Interviewer: What surface does this minibinder cover?

Designer: A lysine-rich stretch of helices and loops, with exposed nonpolar patches, on a Bacteroidota protein containing a spore protein YkvP/CgeB glycosyl transferase-like domain. All structures and binding effects here are computed, not measured.

Interviewer: The target sequence is: MKILFAGKSKLDYNRVKVIKAGLEQLIDVEVIELKIKKGKSDNLKLLKQLDKEVDYIYIPPMRHADVSYIKKHTNKPIVFDPLISKYLTKADYGQFWKLPVKYFLDKIPFSKADILLADTNAHRDYFIKKFQLKTQKVHTLYIGADTKTFFKQKKESNANPNFIVGFYGSFIPLQGTDKIIETAYLLKDEKDLFFEIIGDGYTFKKAKQLAKKWNLTNIHFHGKVKYEKLSPLINSFDLCLGIFGNSKKADMVIPNKVYHYASIGKCILTKHTDGIKELFTDQKNIVLCDNSPKDMAEKIKNLKENPEQIKKVGLAAEKLLRIDYNEVEVAQRFLSILKQHKSAN

The starting binder is: MKYKKKYSDEEVEKLEEMQVIQAGILFILDELIAKYPDKGNPTRKKFERIYDKVEDLLSDTEEMLDLSDPEYQMELPYDMEGELDDEEED

Predicted structure:
Amino acid sequence: MKILFAGKSKLDYNRVKVIKAGLEQLIDVEVIELKIKKGKSDNLKLLKQLDKEVDYIYIPPMRHADVSYIKKHTNKPIVFDPLISKYLTKADYGQFWKLPVKYFLDKIPFSKADILLADTNAHRDYFIKKFQLKTQKVHTLYIGADTKTFFKQKKESNANPNFIVGFYGSFIPLQGTDKIIETAYLLKDEKDLFFEIIGDGYTFKKAKQLAKKWNLTNIHFHGKVKYEKLSPLINSFDLCLGIFGNSKKADMVIPNKVYHYASIGKCILTKHTDGIKELFTDQKNIVLCDNSPKDMAEKIKNLKENPEQIKKVGLAAEKLLRIDYNEVEVAQRFLSILKQHKSAN
Amino acid sequence: MKYKKKYSDEEVEKLEEMQVIQAGILFILDELIAKYPDKGNPTRKKFERIYDKVEDLLSDTEEMLDLSDPEYQMELPYDMEGELDDEEED
């Protein structure tokens, strides 16, 4: 089977990286990559040549516009992996006058794709309902983990006496970083308990200003760090924070960080959501909370006093990812979806 | 994370206004096309060609807005630093 990975941007998103890495470990599958440039005759000629050689065309996340373009130049099945709905994302920002525009920006490519991927069942059900899609077109493919980058690392330790609560991610509303800062405020008098925050983004300046306003000394902002430095930093955390946003989108997803923390074998504290509960079970392989800073603070204090629970939950999360949601398992599920479509034709 | 503001606030507002009009045109064309269920009908084919052109305008306008929108640039996956340079559009 030959699969063309085609899109305007580079194909190194974590979502794409996991699928590709898994496919490359399989014998009967070849991945061919093409960077699309609209209006270039040589690029279109190469697309048409590769189209004759491949069985499927995969269009990567956030390339909604590429679906319509590629559809005009192929008879092969198109697999679109949007990762997001532009409509759902903008609905979280309260800009309701833009929603009719965003609806078409999703509806058109979602309708033109032969196979549409969703990262959770909650997201799949949303796509089907919102855009009136055929249920057999839309398939769940969980993101999985980049296990070659994110794994438990042994360090010679002078054991840090501090309890480190870590977070990484882009500072966007979905994350609920305001709630993390408020939680650090509630825990400001806890001895030997510190927050380590990795990332940058839209809400970053506001988050730092709030921490400064409250004169917090128990929180450290790393800023953005290189991808290869994430795993060593995460390995140093005692407890890892997921997402705490109030948005409808936040309730539907399992973010990349949750897969990465789990692959390292870390105990994760995150908002109780339908998306997270699709793969994780409270008190077994994850710790769920209400996204109130009071409940978050209470859960953190309880976990600090229960190191056996942290270890047990983290090991169960690691087992889940390394057995059921590694790169090969994700790639095998991806191929199963493609073969199911071929049999239905 | 790097981002680049390419258009003024007034230009962004005008691009957004253009998209509202383009979406309105697509809505009207969906209704017109639905009245001609025969895919071979010449009148339907004319509406479909206009639809495709307006869809292309909507998509091109959205890509301009995405490049100027700091919210979009900041929502890029964390592991895509350095991918903000656009080699794909003239």

What does E83Y do?

Designer: Predicted affinity increases. Binder Glu83 sits near the target's like-charged Asp12, whereas tyrosine lies against Ser9, Lys10 and Tyr13 and hydrogen-bonds to Ser9 and the Pro61 backbone. Less repulsion and more contact probably both help, and the replacement is kept.

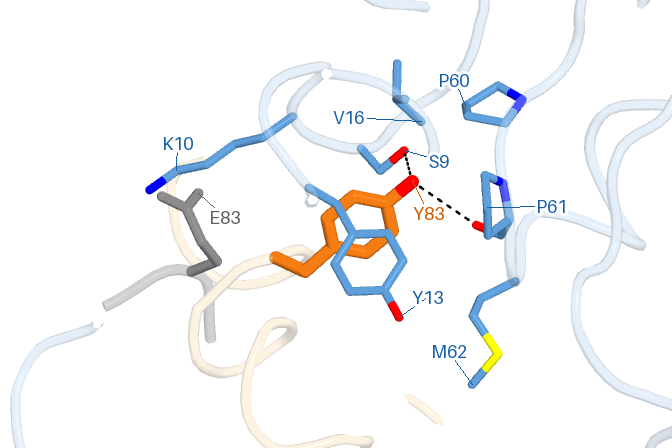
E83Y near Ser9, Lys10, Tyr13 and Pro61, with the old side chain gray, the new one orange and target residues blue. Only one of the repeated predictions is pictured each time, with dashes for its possible hydrogen bonds; the text follows the consensus of the predictions, so the two can differ.

Interviewer: And A23Y, in the first helix?

Designer: A large predicted loss. Binder Ala23 nestles against target Val101 and Phe104, where a ring may not fit, though the candidate cannot be placed reliably. Alanine stays.

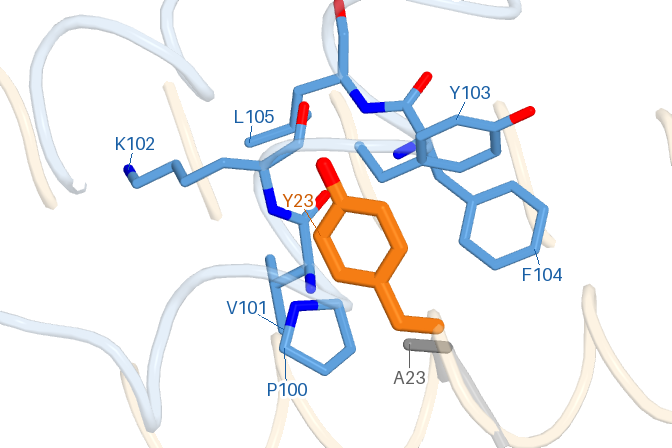
A23Y overlaid on the earlier pose, near target Val101 and Phe104.

Interviewer: How about L58W with E71W?

Designer: The pair underperforms in silico and is dropped. Beforehand, binder Leu58 touches target Leu105, while Glu71 has no consistent partner. The new binding arrangement is uncertain, and neither tryptophan can be blamed alone.

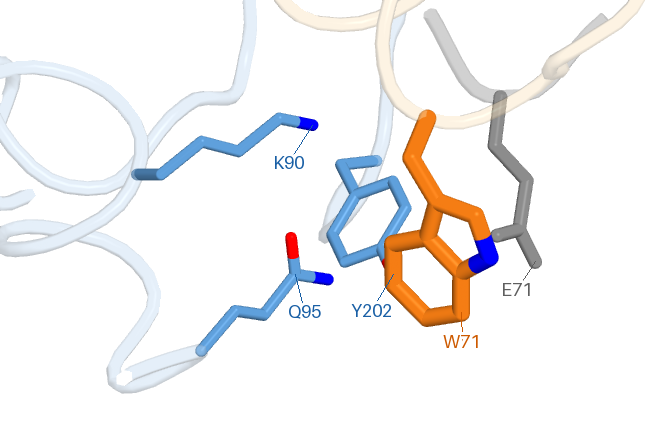
E71W overlaid on the earlier pose, near target Lys90, Gln95 and Tyr202.

Interviewer: What about E87L, in the fourth helix?

Designer: The modelled interaction gets stronger, so leucine is kept. Glutamate only grazes target Lys8 and Lys35, while leucine rests against Lys8, plausibly along its hydrocarbon stem. Binder Asp86 also gains a salt bridge to target Lys35.

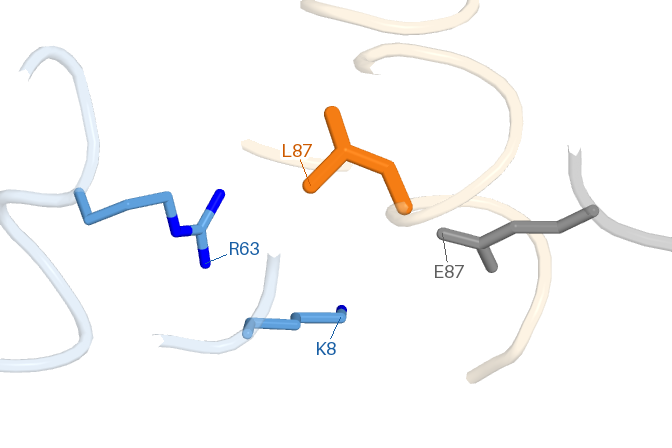
E87L near target Lys8 and Arg63, with the old binder overlaid on the new pose.

Interviewer: And E55Q with E75Y?

Designer: Predicted affinity decreases, and neither is kept. Binder Gln55 still touches target Ile108 but lacks glutamate's Ser68 hydrogen bond and Lys112 salt bridge. Binder Tyr75 meets target Thr89 and Tyr93 but gives up a Tyr93 hydrogen bond and a Lys249 bridge. Either set of losses could matter.

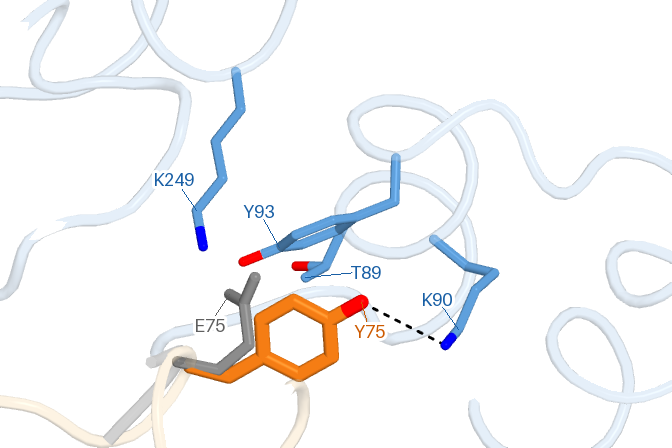
E75Y beside target Thr89, Tyr93 and Lys249.

Interviewer: What comes of E62D with L87S?

Designer: A predicted loss, so both are discarded. Binder Asp62 preserves the salt bridges to target Lys86 and Lys102. Serine loses leucine's contact with target Lys8, and binder Asp86 loses its bridge. That points toward position 87 without isolating it.

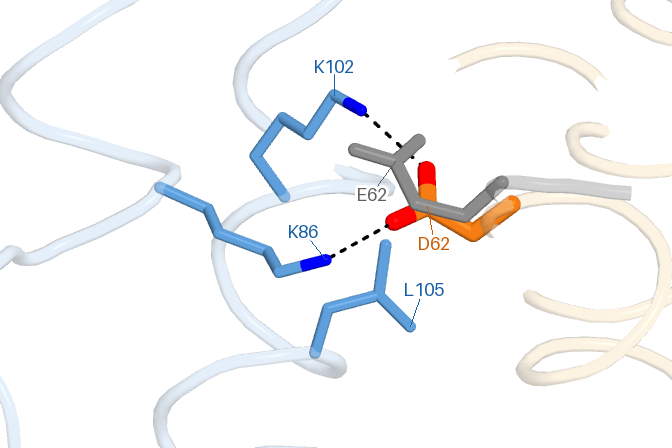
E62D beside target Lys86, Lys102 and Leu105.

Interviewer: How does F27M fare?

Designer: It outperforms the best design so far in silico and carries forward. Phenylalanine only brushes target Phe104, whereas methionine settles against it, perhaps because a flexible chain fits more easily.

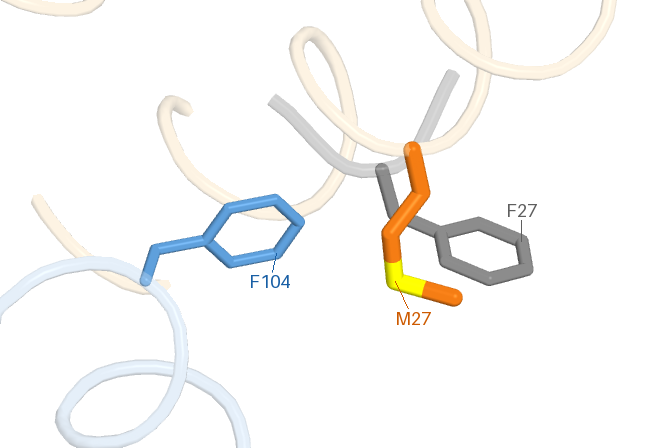
F27M beside target Phe104.

Interviewer: And E55G, in the second helix?

Designer: Predicted affinity is about level, so it is not adopted. Glycine loses the bonds to target Ser68 and Lys112 and hardly reaches Ile108, while binder Leu58 gains contact with target Phe104. Those polar bonds may bring little net benefit.

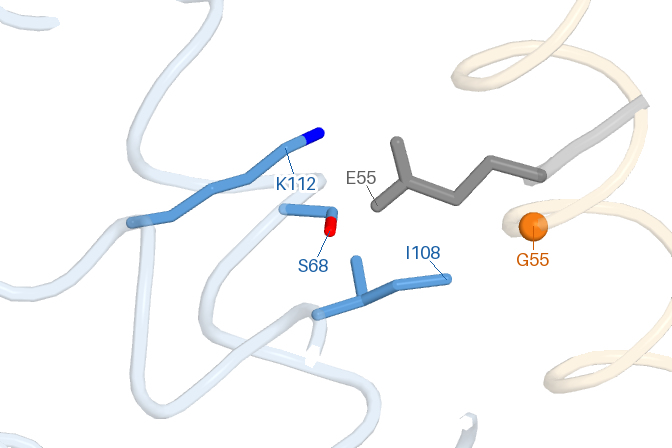
E55G beside target Ser68, Ile108 and Lys112.

Interviewer: What about going back with L87E?

Designer: The modelled interaction gets weaker, and leucine stays. Glutamate forms salt bridges with target Lys8 and Arg63, replacing a backbone hydrogen bond to Lys8, and binder Asp86 loses its bond to the target's Lys10 backbone. Exposed charge pairs may not repay the cost of shedding water.

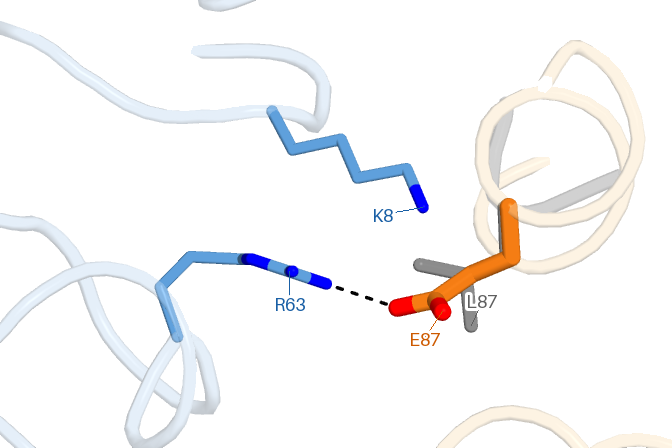
L87E beside target Lys8 and Arg63.

Interviewer: And Y3L with D66E?

Designer: A predicted gain, and both carry forward. Binder position 3, in a loop, shifts its contact from target Gly201 to Tyr202, while position 66 keeps its bridge to target Lys86. Leucine against an aromatic ring could help, but the credit cannot be divided.

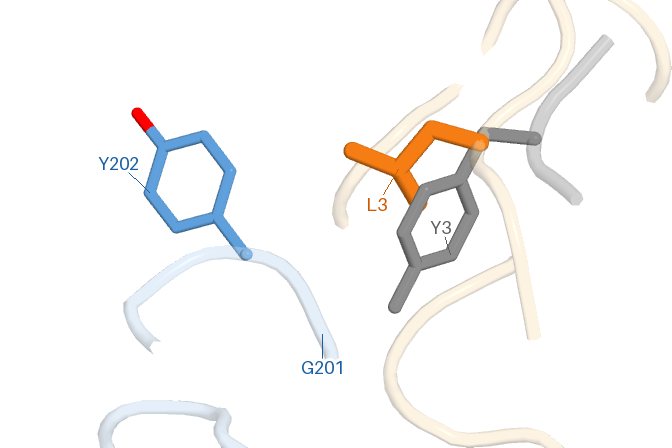
Y3L beside target Gly201 and Tyr202.

Interviewer: What do Y72H and E75L do in the third helix?

Designer: Predicted affinity decreases sharply, so neither stays. Histidine loses tyrosine's contact with target Ile84. Leucine reaches target Ile172 but abandons Thr89, the Tyr93 hydrogen bond and the Lys249 bridge. Binder Met74 also loses contacts, suggesting that the helix sits less well.

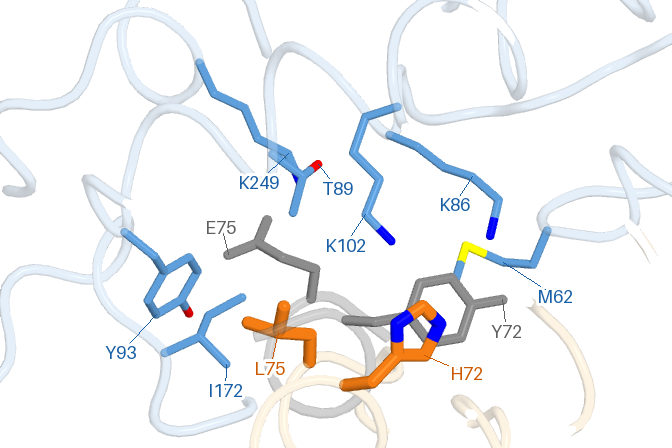
Y72H and E75L near target Thr89, Tyr93, Ile172 and Lys249.

Interviewer: How about E66I?

Designer: The modelled interaction is essentially unchanged, and glutamate stays. The salt bridge to target Lys86 becomes a glancing touch, while other contacts come and go, so that bridge seems dispensable.

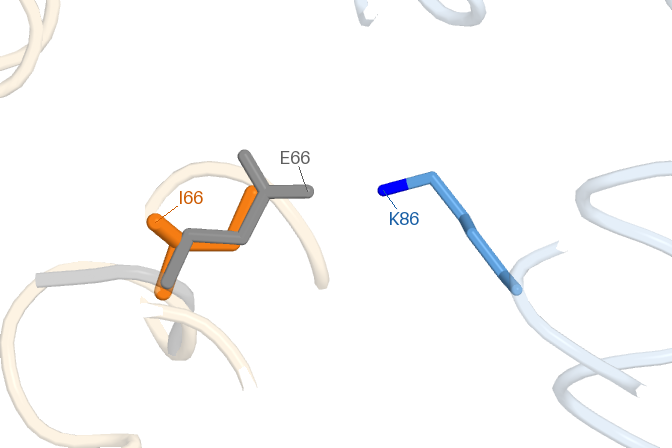
E66I beside target Lys86.

Interviewer: And E55G together with E66I?

Designer: This candidate outperforms in silico and becomes the best design so far, although each replacement was neutral alone. The bonds to target Ser68, Lys112 and Lys86 go, while binder Leu58, Glu71 and Met74 gain contacts with target Phe104, Tyr202 and Gly201, respectively. The binder may settle differently, but the contacts do not fully explain the result.

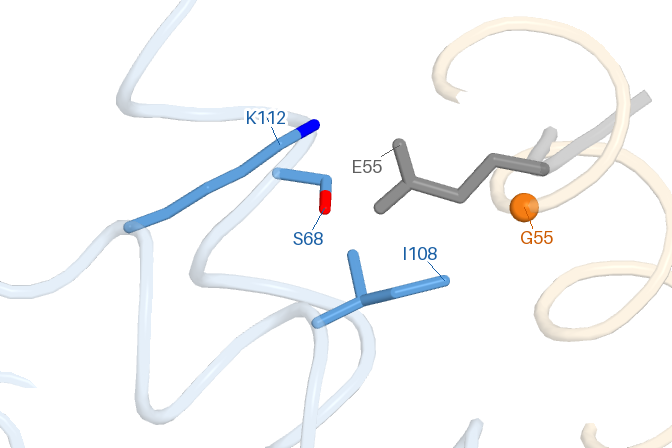
E55G near target Ser68, Ile108 and Lys112.

Interviewer: What does E81D do, in the loop before the fourth helix?

Designer: Predicted affinity holds steady, so it is not taken up. Aspartate keeps the salt bridge to target Lys224 and loses a backbone hydrogen bond to Lys10. Either acid appears adequate.

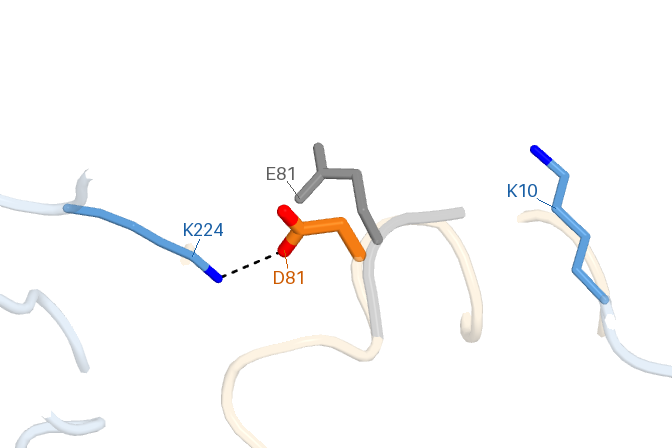
E81D beside target Lys10 and Lys224.

Interviewer: And Q19E with S59N?

Designer: The modelled interaction gets much weaker, and both are dropped. Binder position 19 still touches target Val101, and asparagine meets target Ala65 more fully than serine. Farther away, binder Leu76 and Asp79 lose backbone hydrogen bonds to target Ser170 and Lys10. A charge beside valine may be costly, but the cause is unclear.

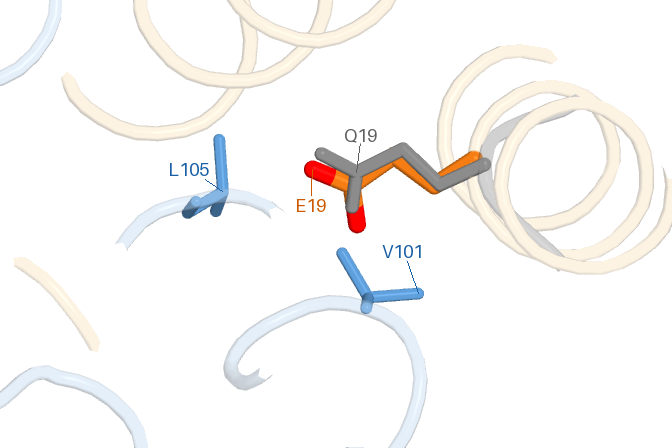
Q19E beside target Val101 and Leu105.

Interviewer: How do L57A and S59F fare?

Designer: They roughly tie with the best design so far in silico and are not kept. Binder position 57 has no lasting contact either way. Where serine skims target Ala65 and Leu105, phenylalanine lies against both, plus His64, Ile108 and Pro109. More contact does not guarantee a predicted gain.

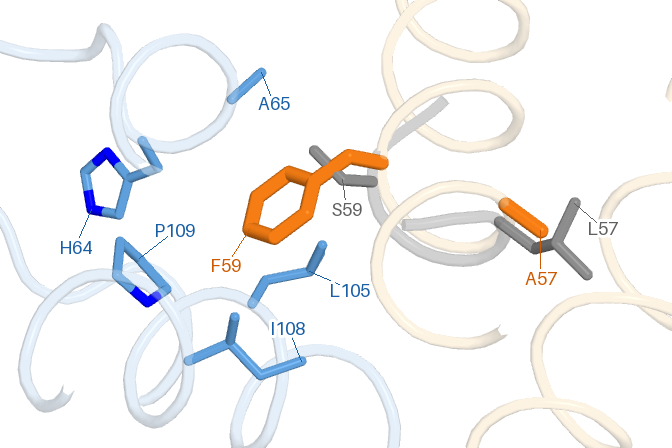
S59F and L57A with target His64, Ala65, Leu105, Ile108 and Pro109.

Interviewer: What about Q19V with Y72E?

Designer: The candidate underperforms in silico and is set aside. Valine keeps the contact with target Val101, and glutamate trades faint contacts for salt bridges to target Lys90 and Lys102. However, binder Glu16 loses its bridge to target Lys98, and binder Leu58 leaves Phe104, which may outweigh the new pairs.

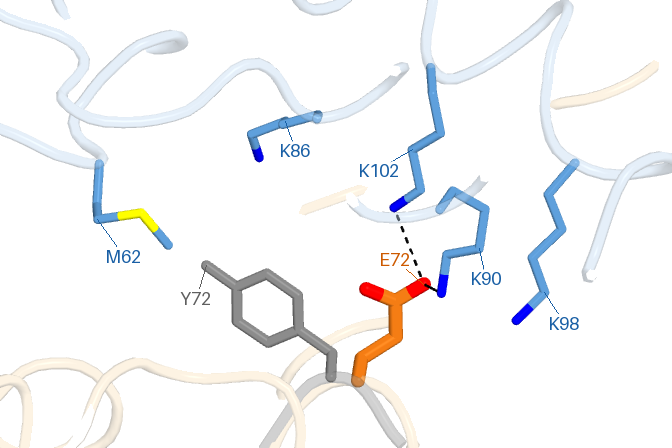
Y72E near target Lys90, Lys98 and Lys102.

Interviewer: Which design ranks highest overall?

Designer: The one carrying Y3L, F27M, E55G, D66I, E83Y and E87L relative to the start. It shows a large predicted gain and a confidently modelled interface.

Its sequence is: MKLKKKYSDEEVEKLEEMQVIQAGILMILDELIAKYPDKGNPTRKKFERIYDKVGDLLSDTEEMLILSDPEYQMELPYDMEGYLDDLEED

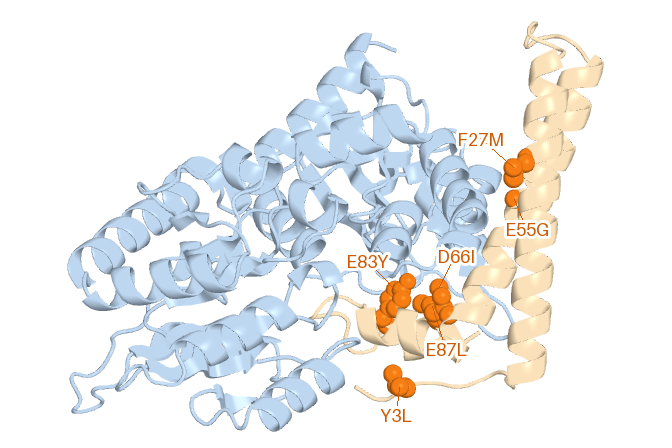
The final complex, with the target pale blue, the binder pale orange and side chains that differ from the start as orange spheres.

Interviewer: So what does this target want from a binder?

Designer: The predictions favor well-fitted nonpolar side chains over target Val101, Phe104 and Leu105: a small Ala23 and a flexible Met27, alongside Leu26, Tyr51 and Leu58. Near target Lys8 through Tyr13, they prefer tyrosine at binder position 83 and leucine at 87 to glutamates.

The binder's loop from Leu76 to Glu81 supplies backbone hydrogen bonds and sets Tyr78 against target Tyr168 and Leu230. Binder Glu16, Asp56, Glu62, Glu63, Glu81 and Asp86 pair with target Lys98, Lys72, Lys102, Arg63, Lys224 and Lys35, respectively. Yet acids are not favored everywhere, since glycine at 55 and isoleucine at 66 together rank above glutamates.

The predictions argue against tyrosine at 23 and, most strongly among the pairs, Y72H with E75L and Q19E with S59N. Even on this lysine-rich surface, they seem to reward fit more than extra salt bridges.